# Design review: an antibody Fv against a HicB family antitoxin

The target, a type II toxin-antitoxin system HicB family antitoxin from Hyphomicrobiales: MSDWTYGIAIGREGLDYVVSVRDLPEVVTSGSNLQEALDLAADAIEVAVAGRMDDDMALPRPSPLQEGEHAILLSAPIAAKASVYSAWKTAGLTKTELARRLNRNEAEIRRLLNPRHGTKLDQLDEAARALGGRLSVTFEEQ

The starting Fv: VH: QVQLVQSGAEVKKPGASVKVSCKASGYTFTNYIMHWVRQAPGQGLEWMGYIVPKAGLTKYNEKFKGKATMTSDTSASTAYMELSSLRSDDTAVYYCARSHAGNYYGLAYWGQGTTVTVSS VL: DIVMTQSPSTLSASVGDRVTITCKASQSIKKRLAWYQQKPGKAPKLLISDASTLQSGVPSRFSGSGSGTEFTLTISSLQPDDFATYFCQQLYGSRWTFGQGTKLEIK

A model of the two together, with the target as the first chain:
């Protein structure tokens, strides 16, 4: 299973280091040096992912990294939200139907699917199970 | 130098449509997002939406869905915004604006604005 | 959408005054806030990004501060060129909203 790791390409535009992300074409940013461009890309990727969720858009898992790309992983809170959201979109359920499966009201489901609302991990895991999946957590040494 | 040059002022009757152009120069057009901002007479700024020229991806302020259509021609380095079914309350100045280098840090470059006047 | 509320709507001041304009967000936007200056008949000009980062060519008498829900733009010693309308804009949400503007007038 691929994680929420996005491949980014860095090019040059005059003095700028220009970022593109093939799985998130709305991510267009740049920096004055490589590290600044990478930092801005990480931020822009999280904003773009949250924006797709806000707009009820499809959010497919990133494609495999290509040679020469830099890897940027979503932070764990956003990755957990993205996982549940993506499963919900794939399932084709309404928010009302998901609420019924979880014995919750629709407002609670709106918050659960809201990328900017702090949802407890056990609630996200419960939602994943209701969608036929599981959240797994790994710790990877750098 | 980054420059955004918009098409000239338009006077339209209710029910007509208008297409505003924004020609970009001084940068690689497909590397940045183009935004559109409206300012009605005596009023503040309203973000209308954006287009990502590389992918043709658009995002609209809900208020302008069905009213505005944003497109681009990458070979001409030009963004377009079309307003349909014009009403008198569509009278405004319409700006194109390019994002800052960090594309969520504000709108660093602005066109001169295009005045659209809708009168019966 | 995230609502941005500016205060005051109009501010009268004299050259040399220190002025402060406030912008409040309906929810936390962290530091994802920009400030713009607009003079009559002109396009807006970006002054400050990321709540406090001064843009190239903007005089040092301008400064911004804040995070979360409350932000300020300060002009430490007002000059004749500074009489204009000022807008904040949030860039945290998926739809970038402006404050309603603050008109800075000569007293």

The site included target strand residues E13 and V18, a loop from P25 to S30, a helical surface from L40 to D55, and R116. The heavy chain covered the strands and loop, both chains met the helical surface, and the light chain reached R116. Binder residues are marked heavy-chain or light-chain, and numbering is sequential along each chain. Nothing was measured in a lab: all structures and outcomes came from computational prediction.

Variant 1. Light-chain R95N replaced a CDR-L3 arginine that formed a salt bridge with target D55. Predicted binding was about the same, and the starting design was kept. The asparagine made no steady contact with the target, which suggested that this bridge was dispensable.

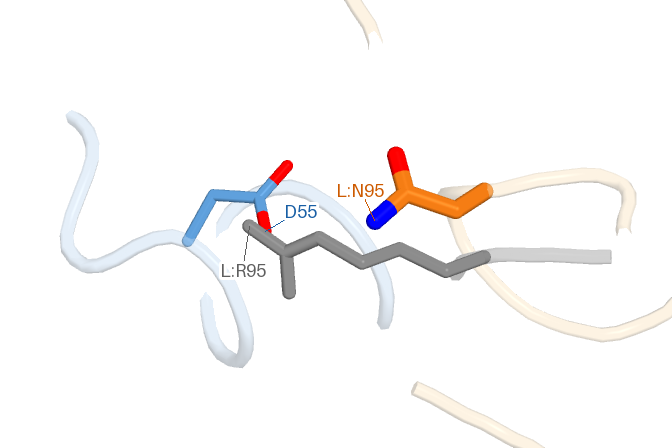
Light-chain R95N beside target D55, with the old side chain gray, the new one orange and the target blue. The close-ups each come from a single predicted structure, whose polar contacts are dashed; only those that persist from model to model count as bonds in the text.

Variant 2. Heavy-chain N103Q lengthened a CDR-H3 residue that lay against target V28 and hydrogen-bonded to its backbone, while bonding through its own backbone to target T29. The variant was expected to be a stronger binder and became the best design so far. Glutamine bonded to the backbones of target E26 and V28 and rested against V27, V28, T29 and A44. Its extra methylene probably let the amide reach more of the loop.

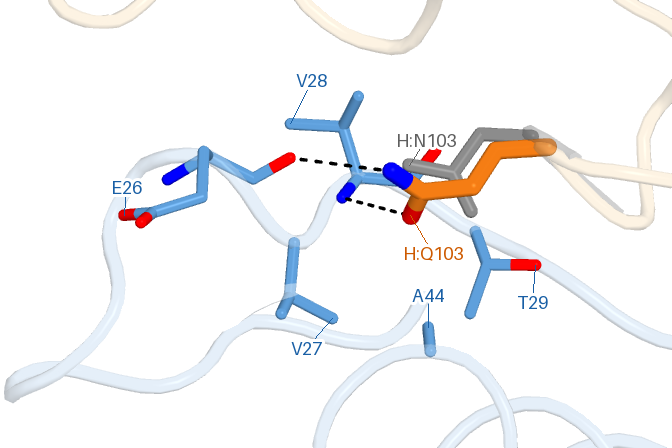
Heavy-chain N103Q with target E26, V27, V28, T29 and A44.

Variant 3. Heavy-chain Y104M exchanged the CDR-H3 ring that sat on target A44 and V47. A weaker binder was expected, so the edit was dropped. Methionine touched the same two residues, but heavy-chain Q103 lost contact with target V27. A broad, rigid ring may have covered the helix and braced CDR-H3 better than a flexible chain.

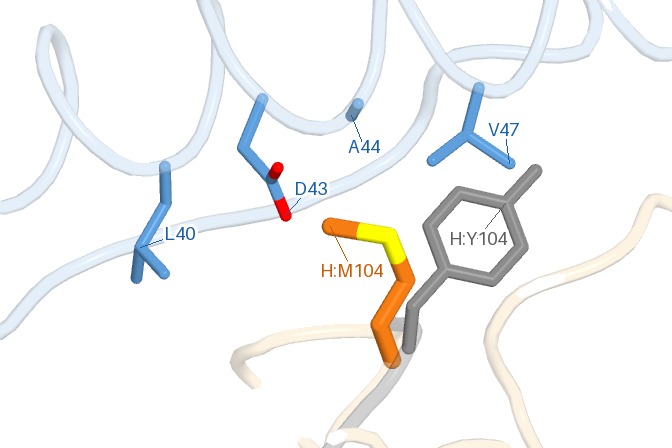
Heavy-chain Y104M with target L40, D43, A44 and V47.

Variant 4. Heavy-chain A55S + A101E changed a CDR-H2 alanine touching target P25 and a CDR-H3 alanine whose backbone bonded to target T29 and S30. Expected binding hardly moved, and the pair was not kept. Serine only grazed P25, while glutamate preserved both bonds, as was plausible for contacts made by the main chain.

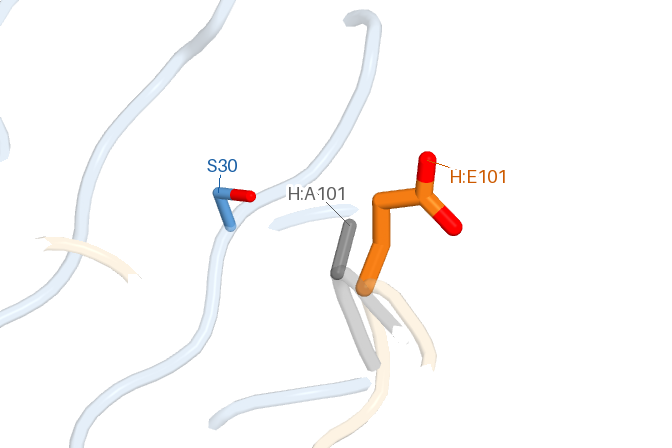
Heavy-chain A101E beside target S30.

Variant 5. Heavy-chain Q103F put an aromatic ring in place of the amide bonded to the backbones of target E26 and V28. This was expected to be a weaker binder, and glutamine stayed. Phenylalanine touched target A44 and made a main-chain bond to T29, but its ring could not replace the amide's hydrogen bonds, the likely cause of the loss.

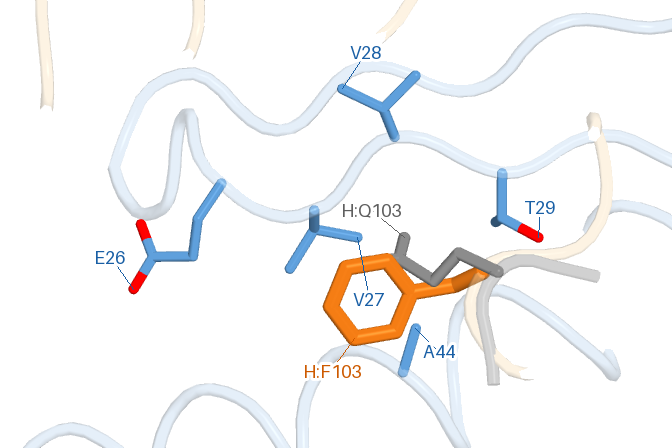
Heavy-chain Q103F with target E26 through T29 and A44.

Variant 6. Heavy-chain N31M altered a CDR-H1 residue that hydrogen-bonded to target E13 and touched V18. The prediction was for similar binding, and the edit was set aside. Methionine lay against both residues without the hydrogen bond, so either that bond mattered little or the packing made up for it.

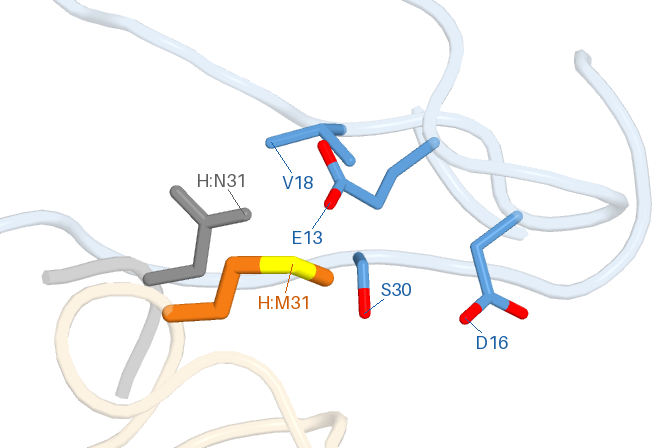
Heavy-chain N31M with target E13, D16, V18 and S30.

Variant 7. Heavy-chain L57I + A101E changed the CDR-H2 leucine resting on target P25 and E26, and the alanine bonded through its backbone to target T29 and S30. Expected to be a stronger binder, this became the best design so far. Isoleucine kept the leucine's partners, and glutamate kept only the T29 bond, so the contacts did not explain the gain. The neutral result of variant 4 pointed toward the isoleucine, but neither edit was tested alone.

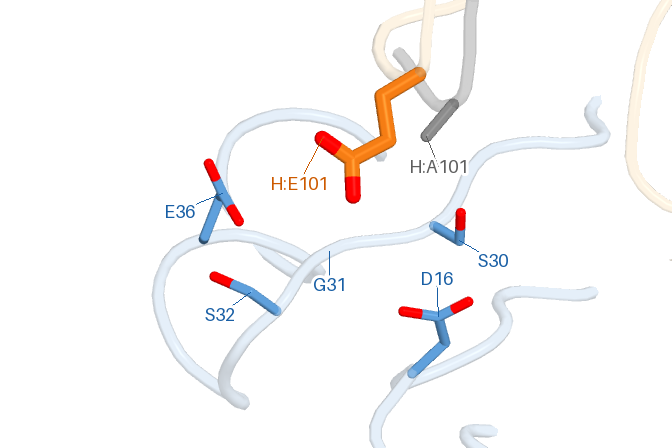
Heavy-chain A101E with target D16, S30, G31, S32 and E36.

Variant 8. Light-chain Y92A + S94D edited two CDR-L3 residues: the tyrosine lay against target R116 and bonded to it through its backbone, and the serine touched target D54. The pair was expected to give a weaker binder and was dropped. Alanine scarcely reached target V47 or R116, and aspartate sat close to target D55. Lost packing, repulsion between the acids, or both could have been responsible.

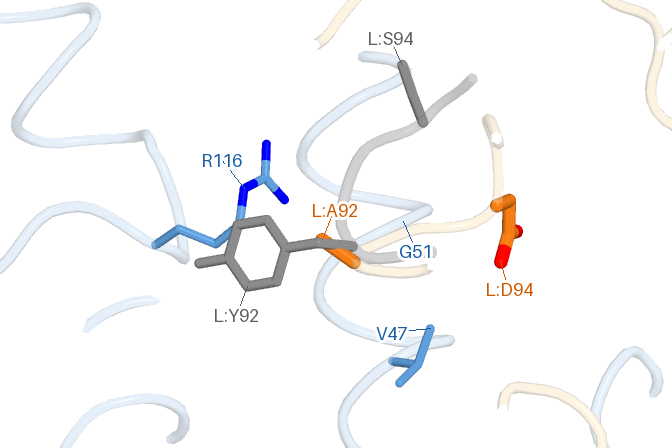
Light-chain Y92A + S94D with target V47, G51 and R116, the old binder overlaid on the new pose.

Variant 9. Light-chain R32Y replaced the CDR-L1 arginine salt-bridged to target D43. Predicted binding held level, and arginine was retained. Tyrosine hydrogen-bonded to D43 and lay against it and target V47, while heavy-chain Y105 also gained a bond to D43. Neutral donors and packing apparently could stand in for the charge pair.

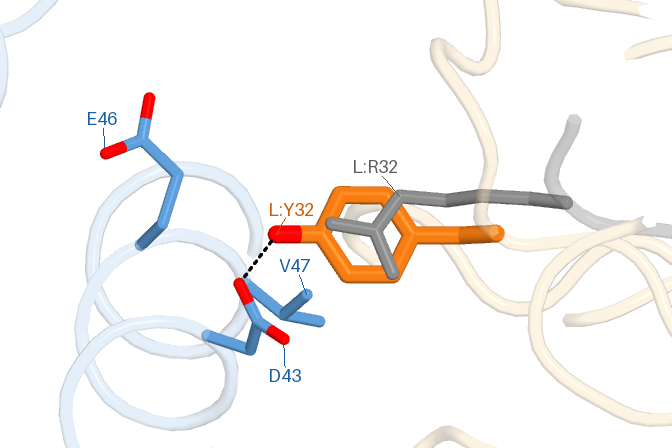
Light-chain R32Y with target D43, E46 and V47.

Variant 10. Heavy-chain K59Y + light-chain S94E changed a lysine salt-bridged to target D55 and the serine touching target D54. The result was expected to be a weaker binder than the best design so far, which stood. Tyrosine touched and hydrogen-bonded to D55, while glutamate only brushed target E26, A48 and G51. Removing a positive charge and adding a negative one probably suited this acidic surface poorly, though the two effects were not separated.

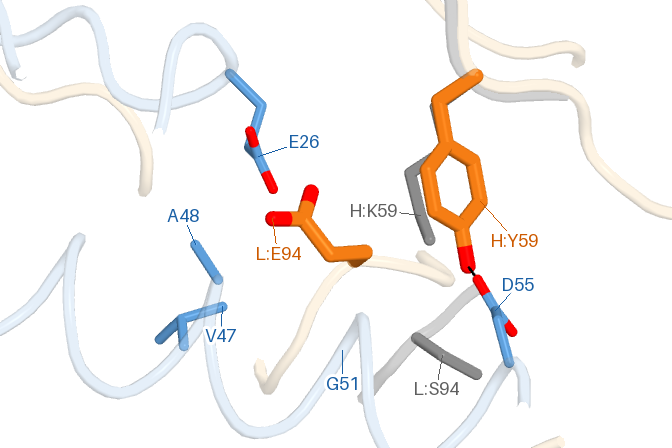
Heavy-chain K59Y + light-chain S94E with target E26, A48, G51 and D55, the old binder overlaid on the new pose.

Variant 11. Heavy-chain T28A + light-chain R32I replaced a threonine hydrogen-bonded to target E13 and the arginine paired with target D43. Binding was predicted to weaken, and neither edit was kept. Alanine hardly met E13, and isoleucine only skimmed target V47. Both acids lost a polar partner, which a new salt bridge from light-chain K30 to target E46 apparently did not offset.

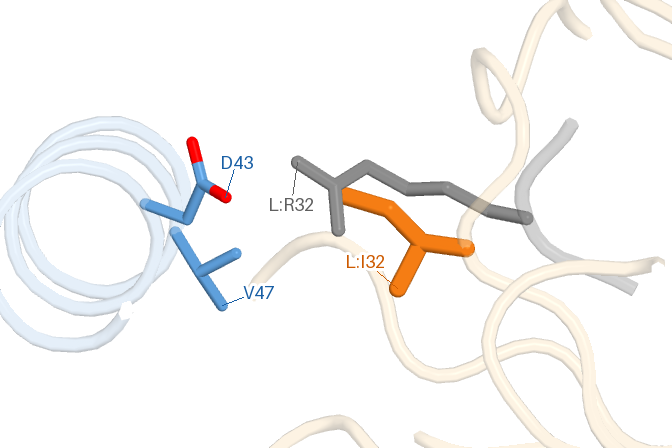
Light-chain R32I with target D43 and V47.

Variant 12. Heavy-chain T28Y + Q103V changed the threonine bonded to target E13 and the glutamine bonded to the backbones of target E26 and V28. A far weaker binder was expected, and the pair was discarded. Tyrosine lay against E13 without a hydrogen bond, and valine touched only target A44. In light of variant 5, losing the amide was a likely contributor.

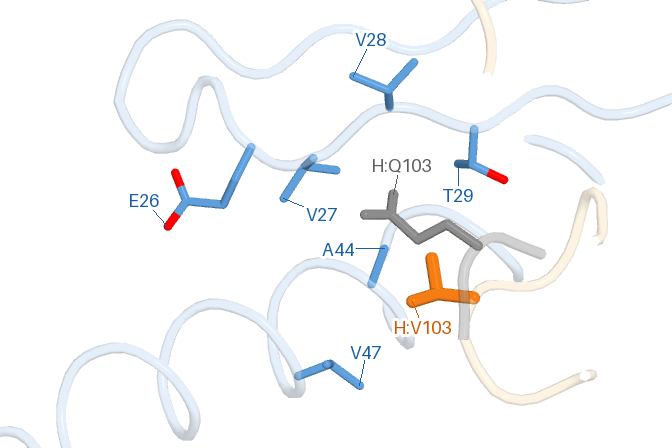
Heavy-chain Q103V with target E26 through T29, A44 and V47.

Variant 13. Light-chain Y92D put an acid in place of the tyrosine lying against target R116. It was expected to be about as strong a binder and was not carried forward. Aspartate kept the backbone hydrogen bond to R116 and added a salt bridge, so charge pairing seemed able to replace ring packing here.

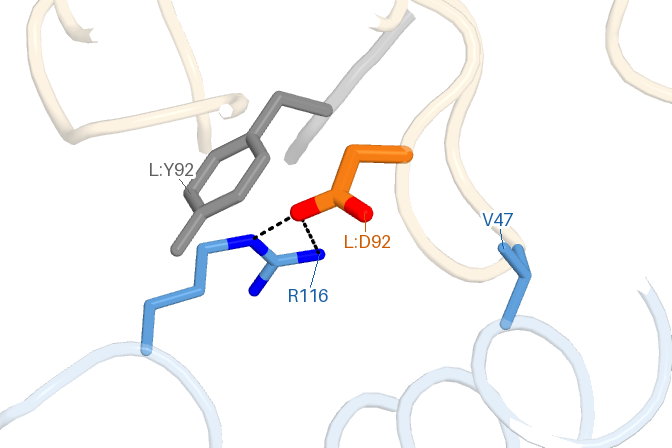
Light-chain Y92D with target V47 and R116.

Variant 14. Heavy-chain Y32T + Q103V replaced a CDR-H1 tyrosine in faint contact with target V28 and S30, along with the glutamine that gripped the target loop. This variant was expected to be a much weaker binder and was dropped. Threonine grazed V28, valine touched only target T29, and heavy-chain E101 lost its bond to T29. Two large losses sharing the valine implicated that short, nonpolar side chain, although it was never tested alone.

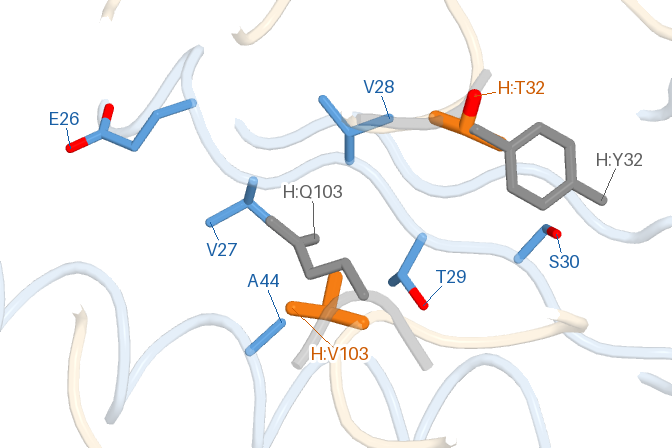
Heavy-chain Y32T + Q103V with target E26 through S30 and A44.

Variant 15. Heavy-chain G102Q + light-chain Y92H changed a CDR-H3 glycine that just reached target T29 and L40, and the tyrosine on target R116. The expectation was a weaker binder, so both edits were left behind. Glutamine settled against L40, but histidine lost the backbone bond and most contact with R116. That loss may have been the cost, or CDR-H3 may have needed glycine's backbone freedom.

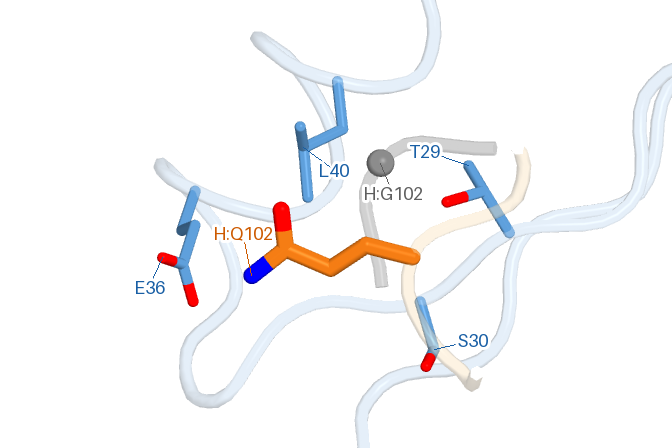
Heavy-chain G102Q with target T29, S30, E36 and L40.

Variant 16. Heavy-chain I33V shortened a CDR-H1 side chain that rested on target V28. It was expected to be a stronger binder and was kept. Valine made only marginal contact with V28, and heavy-chain Y105 lost its contact with target D43. The smaller residue may have eased crowding, but the contacts did not account for the gain.

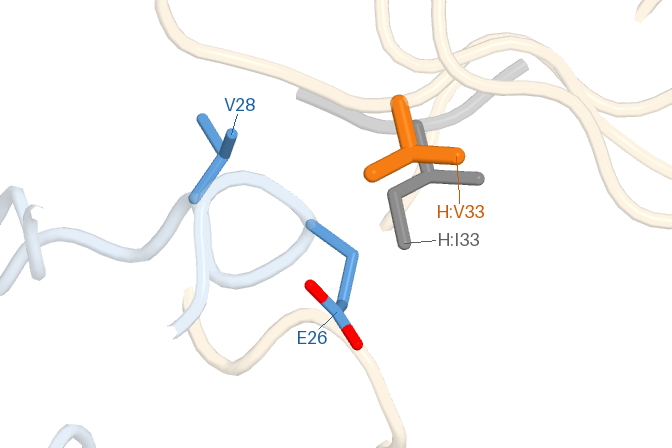
Heavy-chain I33V with target E26 and V28.

The overall best was variant 16, carrying heavy-chain I33V + L57I + A101E + N103Q. It was expected to be a far stronger binder than the start, and its interface was predicted with confidence.

The final Fv: VH: QVQLVQSGAEVKKPGASVKVSCKASGYTFTNYVMHWVRQAPGQGLEWMGYIVPKAGITKYNEKFKGKATMTSDTSASTAYMELSSLRSDDTAVYYCARSHEGQYYGLAYWGQGTTVTVSS VL: DIVMTQSPSTLSASVGDRVTITCKASQSIKKRLAWYQQKPGKAPKLLISDASTLQSGVPSRFSGSGSGTEFTLTISSLQPDDFATYFCQQLYGSRWTFGQGTKLEIK

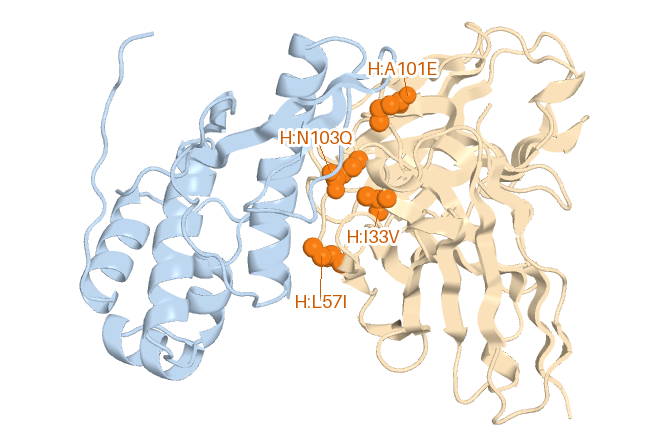
The final complex, with the target pale blue, the binder pale orange and the side chains changed from the start as orange spheres.

Above all, the predictions favored a CDR-H3 that hydrogen-bonded to the backbone of the target loop while covering the neighboring helix. That meant glutamine at heavy-chain 103, reaching target E26 and V28, and tyrosine over methionine at heavy-chain 104, on target A44 and V47. Around this core they favored the smaller valine at heavy-chain 33 and, as a pair, isoleucine at heavy-chain 57 with glutamate at heavy-chain 101.

At the edges, they favored keeping partners for the target's charges: arginine or tyrosine at light-chain 32 for D43, tyrosine or aspartate at light-chain 92 for R116 and, less certainly, heavy-chain K59 for D55 and heavy-chain T28 for E13. Heavy-chain 31 and light-chain 95 tolerated the edits tried. The clearest thing to avoid was a nonpolar residue at heavy-chain 103. Paired edits also argued against loosening the hold on target R116, and against an acid at light-chain 94, beside target D54 and D55.